Mutations in a minibinder against an ABC transporter domain

The minibinder covers a surface of helices and loops on an ABC transporter domain-containing protein from Bacilli, where exposed phenylalanines lie among polar and charged side chains. All structures and binding effects here are computed, not measured.

Target sequence: MEKIFQVKHLFYKVDETTILKDINLEIQKGKYITVVGPSGSGKSTLMRILASMISPTSGEVMFDGKSIETYDPISYRQKVSYAFQQPTLFGKTVRENLEFPFEVRKETVDEAKIIDYLKMVNLDESYIDKSVNDVSGGEKQRIALLRNLLFPPEVLITDEVTAGLDAENKEIVHKMLNQFNQRGLTILRVTHDETEISAATDKITIRKGELIND

Starting binder, 94 residues: SEEREKIEEKVLNEVFNELYKAFKEYLKKDKKAKGEDKEKVFKEFLKSVEEIFERFIEKYKDKKPKKGYEQAMDFMSGYGGLDEVKKKIRKKIR

Binder helix 1 runs along target T88, F90, F100 and E103, while helix 3 meets target M53, R77 and F84. Each variant mutates the working design, the best binder so far, and is compared with it. Mutations carry forward only where stated.

1. Problem: L12 in helix 1 grazes target Q86 and T88. Is the L12→I variant likely to gain or lose affinity? Solution: Likely neither; predicted affinity holds. I12 rests against target T88 while binder F16 loses contact with target F90, possibly an even trade.

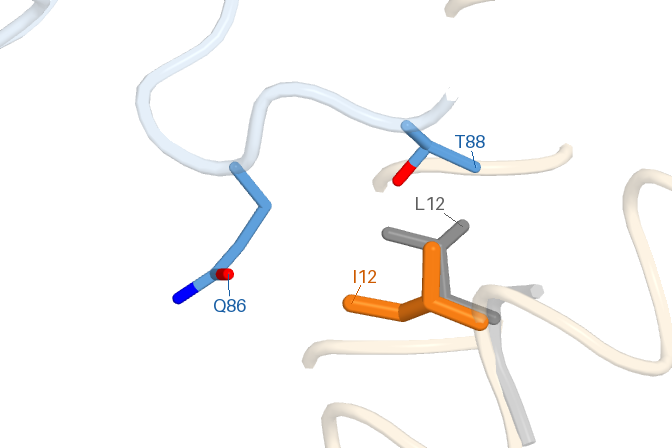
L12→I beside target Q86 and T88, with the old side chain gray, the new one orange and target residues blue. These views use one predicted model apiece and draw its polar contacts as dashes; only those that persist from model to model count as bonds in the text.

2. Problem: F16 in helix 1 lies against target T88 and F90. S77 in helix 3 touches target R77 and makes a backbone hydrogen bond to it. Is F16→M with S77→M deleterious to binding? Solution: No; it is predicted to be highly advantageous, and this becomes the working design. Both methionines keep their predecessors' contacts. Their flexible, nonpolar chains may fit better, though neither can be credited alone.

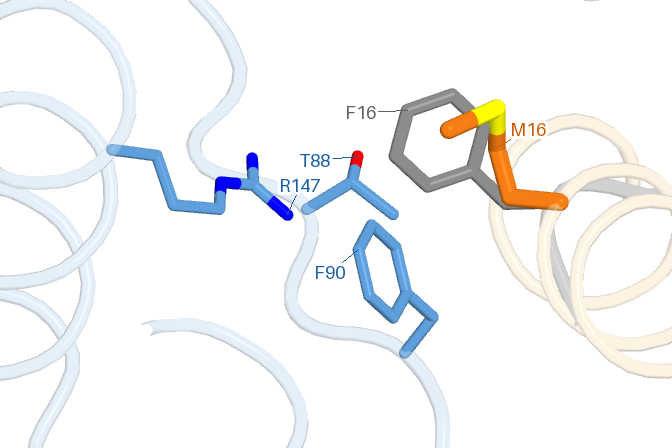
F16→M beside target T88, F90 and R147.

3. Problem: E9 in helix 1 brushes target Q86. D74 in helix 3 forms a salt bridge with target R48 and touches target M53 and F84. In the model, does E9→T with D74→I tighten or loosen the complex? Solution: Neither appreciably. T9 hydrogen-bonds to target Q86, and I74 keeps the packing without the salt bridge. Gains and losses may cancel.

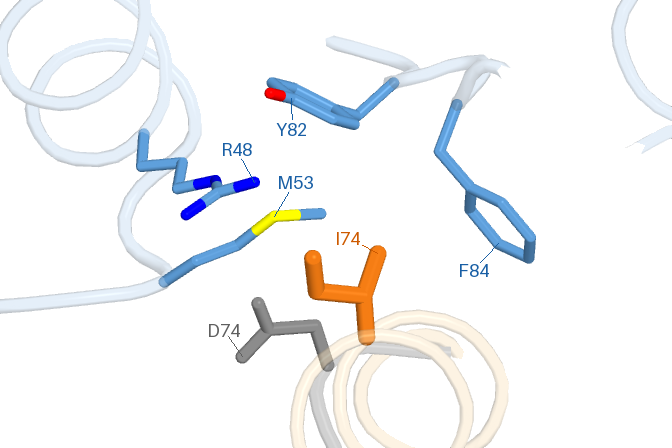
D74→I among target R48, M53, Y82 and F84.

4. Problem: Binder D74 pairs with target R48, and binder M77 touches and hydrogen-bonds to target R77. Is D74→N with M77→S likely to gain or lose affinity? Solution: It is predicted to lose affinity. The salt bridge and hydrogen bond disappear, as do bonds from binder Q71 and K86 to the target backbone. Helix 3 may sit less securely, but either mutation could be responsible.

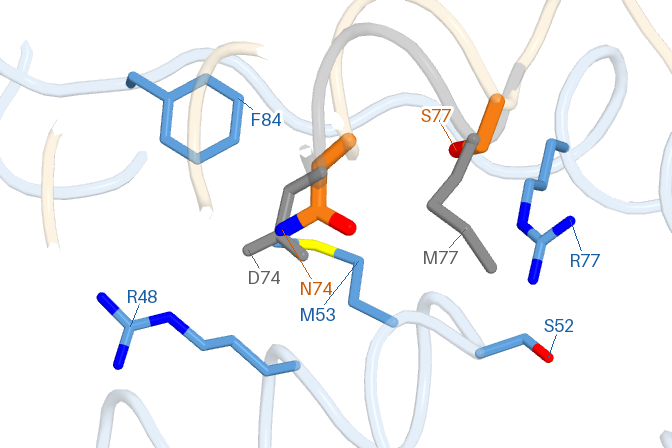
D74→N and M77→S near target R48, M53, R77 and F84.

5. Problem: In helix 1, E9 skims target Q86 and K24 forms a salt bridge with target E103. Is E9→K with K24→E deleterious to binding? Solution: Yes, it is predicted to be deleterious. K9 remains marginal, while E24 puts a negative charge beside target E103. Repulsion is a plausible cause, although the two mutations are not separated.

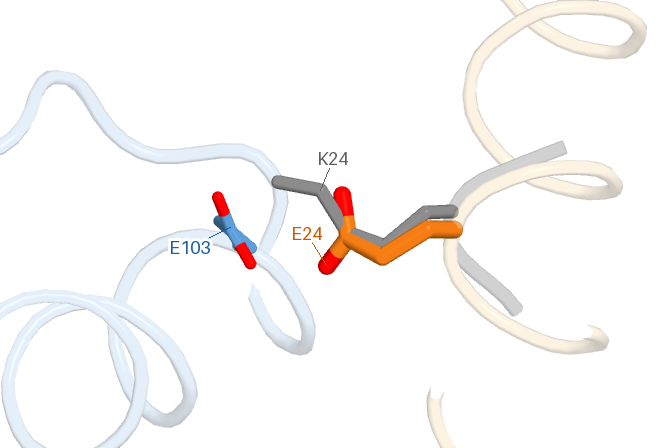
K24→E beside target E103.

6. Problem: L27 in helix 1 just reaches target E103. Does L27→Y tighten or loosen the modelled complex? Solution: Neither; it is about as tight. Y27 lies against target E103 and K106, but binder K38 nears the like-charged target K106 and binder Q71 loses its hydrogen bond, perhaps offsetting the added packing.

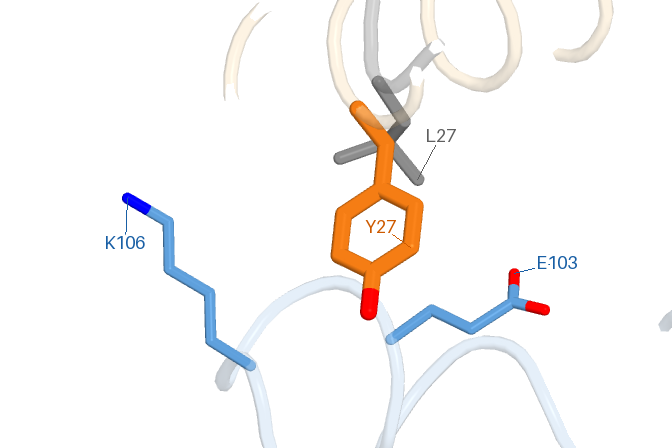
L27→Y beside target E103 and K106.

7. Problem: Y20 in helix 1 nestles among target F90, G91, E96 and F100, hydrogen-bonding to that glutamate. Is Y20→K likely to gain or lose affinity? Solution: A large loss is predicted. The binder can no longer be placed reliably, suggesting that a positive charge cannot replace the ring's packing, even near an acidic residue.

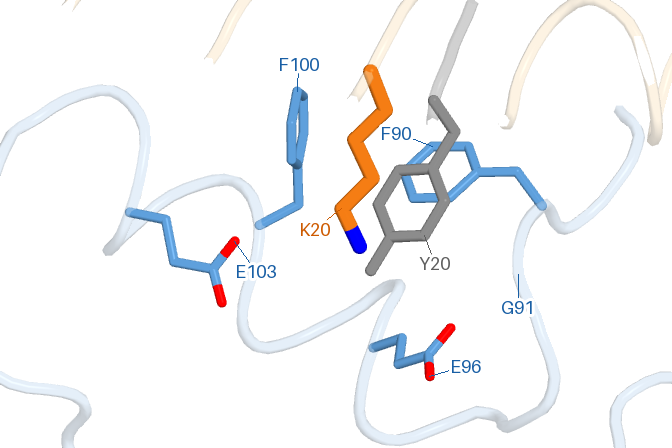
Y20→K among target F90, G91, E96, F100 and E103.

8. Problem: Binder Y20 offers its ring to target F90 and F100 and a hydrogen bond to target E96. Is Y20→W deleterious to binding? Solution: Yes, predicted binding weakens. W20 touches the same residues but lacks the hydrogen bond, so tyrosine's hydroxyl or its smaller ring probably matters.

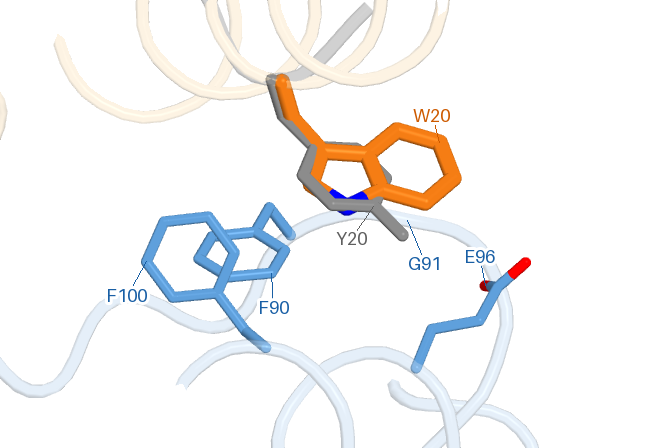
Y20→W among target F90, G91, E96 and F100.

9. Problem: With binder M16 and M77 in place, L12 rests against target Q86. Does L12→I now tighten or loosen the modelled complex? Solution: It loosens the complex. I12 meets target T88 instead, and binder F75 loses contact with target F84. The same mutation is neutral in variant 1, so tolerance for isoleucine's branching seems to depend on its surroundings.

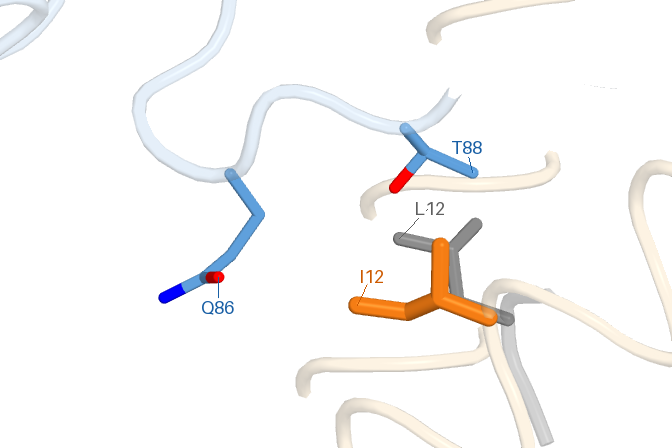
L12→I beside target Q86 and T88.

10. Problem: N17 in helix 1 hydrogen-bonds to the backbone of target G91. Q71 in helix 3 bonds to that of target Q86 and touches target F84. Is N17→M with Q71→L likely to gain or lose affinity? Solution: Predicted affinity falls sharply. The binder shifts, with M17 against target F90 and L71 against target M53 and F84. Neither side chain replaces the lost bonds, which may help position the helices.

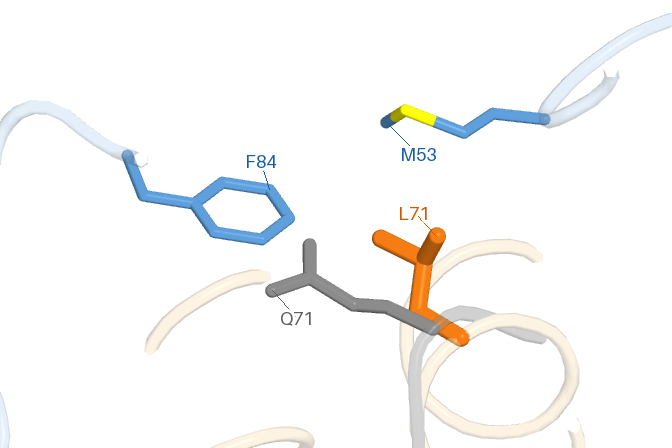
Q71→L near target M53 and F84, with the old binder laid onto the new pose.

11. Problem: Binder D74 pairs with target R48 and touches target M53 and F84. Is D74→E deleterious to binding? Solution: No, it is predicted to be neutral. The longer E74 keeps the packing but loses the salt bridge, suggesting, as variant 3 does, that this bridge is dispensable.

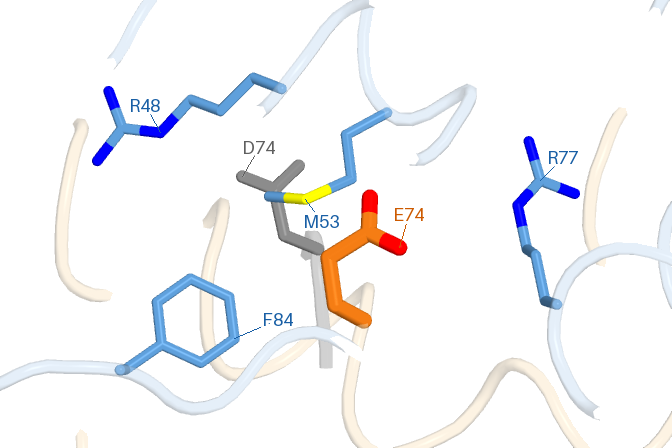
D74→E among target R48, M53, R77 and F84.

12. Problem: Binder K24 pairs with target E103, while binder Q71 contacts target F84 and the Q86 backbone. In the model, does K24→Y with Q71→I tighten or loosen the complex? Solution: It loosens the complex greatly, leaving no dependable arrangement. Removing a polar anchor from each of two helices may be the cause; their separate costs are unknown.

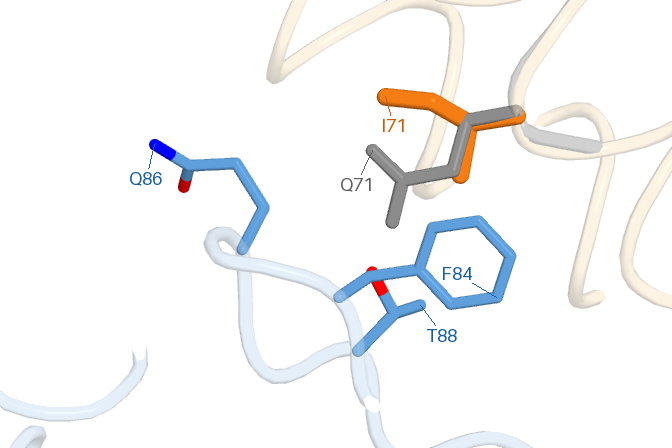
Q71→I near target F84, Q86 and T88, with the variant laid onto the earlier design's pose.

13. Problem: Binder Y20 sits against target F90, G91, E96 and F100. Is Y20→R likely to gain or lose affinity? Solution: It is expected to lose a great deal, and the binder's placement becomes uncertain. Arginine's flat, charged tip apparently cannot stand in for an aromatic ring.

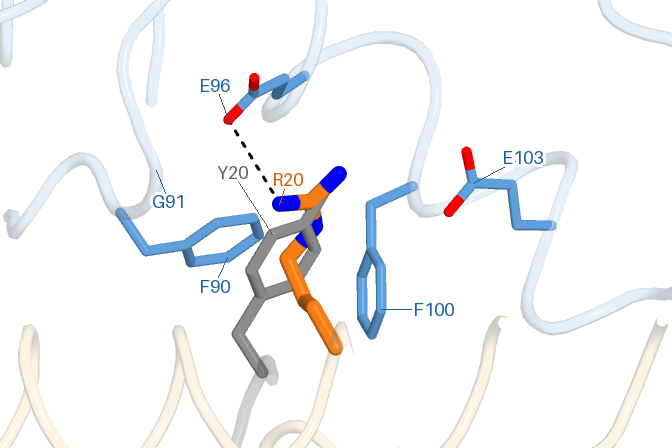
Y20→R among target F90, G91, E96, F100 and E103.

14. Problem: F75 in helix 3 contacts target F84, F90, F100 and R147. Is F75→E deleterious to binding? Solution: No; a large gain is predicted, and this becomes the working design. E75 still touches target F84, hydrogen-bonds to target T88 and forms a salt bridge with target R147, while binder M76 now covers target F90. Despite its aromatic neighbors, this spot seems to prefer a partner for its polar groups.

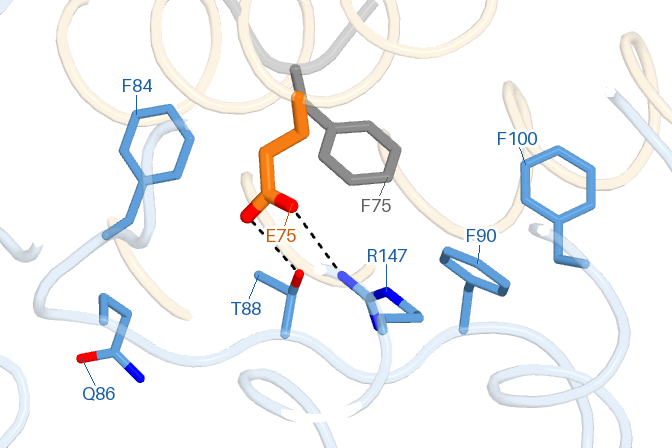
F75→E among target F84, Q86, T88, F90, F100 and R147.

15. Problem: Binder E75 engages target F84, T88 and R147, and R90 in helix 4 grazes target Y12 and I54. Does E75→D with R90→I tighten or loosen the modelled complex? Solution: It loosens the complex. The shorter D75 keeps the same interactions, and I90 makes no lasting contact with the target. These small differences do not clearly explain the loss.

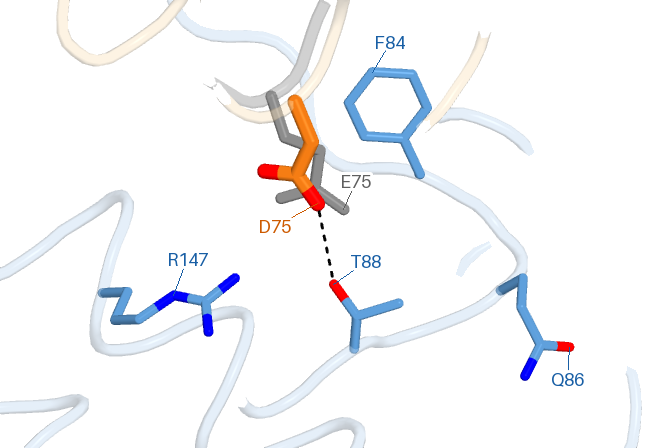
E75→D beside target F84, Q86, T88 and R147.

16. Problem: Binder Q71 bonds to the target Q86 backbone, binder D74 touches target M53, and both meet target F84. Is Q71→W with D74→V likely to gain or lose affinity? Solution: A steep loss is predicted. W71 lies against target F84 and Q86 without the bond, and V74 retains only target M53. Binder E9 and E75 also lose hydrogen bonds, so the pair may disrupt a wider polar network.

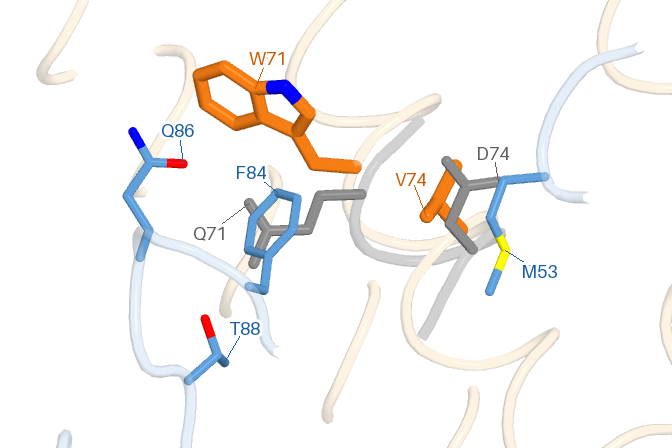
Q71→W and D74→V near target M53, F84, Q86 and T88.

17. Problem: Binder Y20 touches target F90 and F100 and bonds to target E96. Is Y20→E deleterious to binding? Solution: Yes, severely so in the prediction, and no reliable pose emerges. Glutamate removes the ring and would probably also repel target E96.

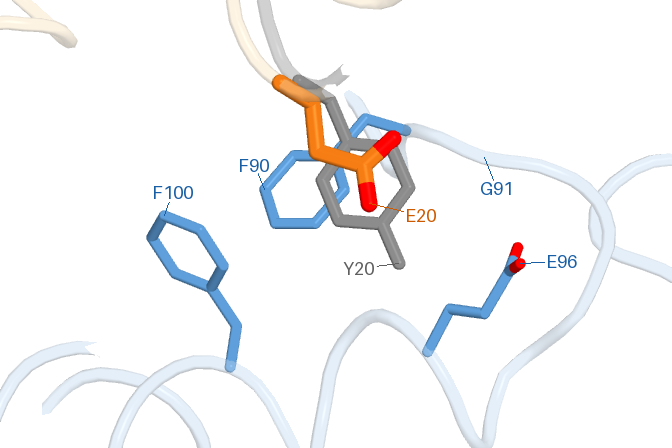
Y20→E among target F90, G91, E96 and F100.

18. Problem: F23 in helix 1 covers target F100 and V104, and G80 in a binder loop brushes target I74. Does F23→A with G80→F tighten or loosen the modelled complex? Solution: It tightens the complex, and both mutations are kept. A23 and F80 each touch target F100. The small alanine may make room for the new ring, but neither mutation is tested alone.

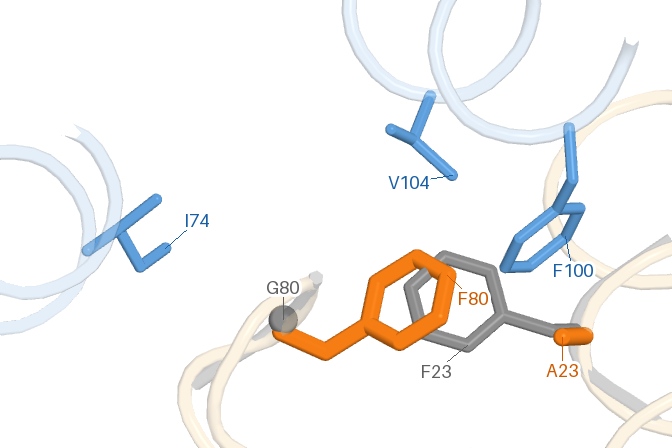
F23→A and G80→F near target I74, F100 and V104.

The best design overall carries F16→M, F23→A, F75→E, S77→M and G80→F, and is predicted to bind far better than the start, with a confidently modelled interface.

Final binder: SEEREKIEEKVLNEVMNELYKAAKEYLKKDKKAKGEDKEKVFKEFLKSVEEIFERFIEKYKDKKPKKGYEQAMDEMMGYFGLDEVKKKIRKKIR

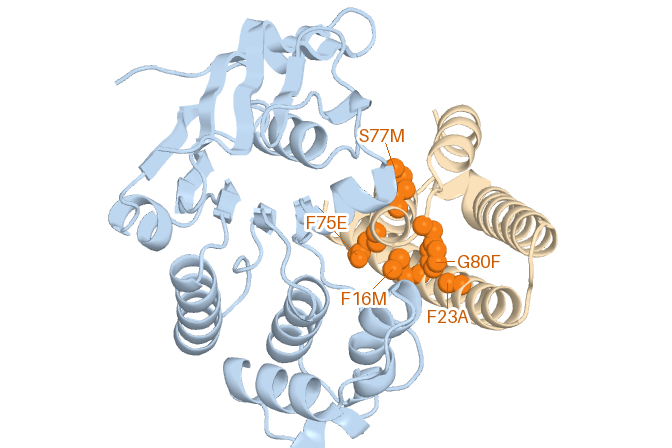
The final complex, with the target pale blue, the binder pale orange and side chains that differ from the start as orange spheres.

The predictions most clearly favor tyrosine at binder position 20, meeting target F90, F100 and E96, and glutamate at 75, meeting target T88 and R147. Paired mutations support methionines at binder positions 16 and 77, and a small residue at 23 with phenylalanine at 80 over target F100. They also favor keeping binder N17 and Q71 bonded to the target backbone, and binder K24 opposite target E103. Binder positions 27 and 74 tolerate some change. The predictions argue against replacing binder Y20, especially with a charged residue, against isoleucine at 12 alongside the methionines, and against trading the polar anchors at 17, 24 and 71 for hydrophobic bulk or a repelling charge.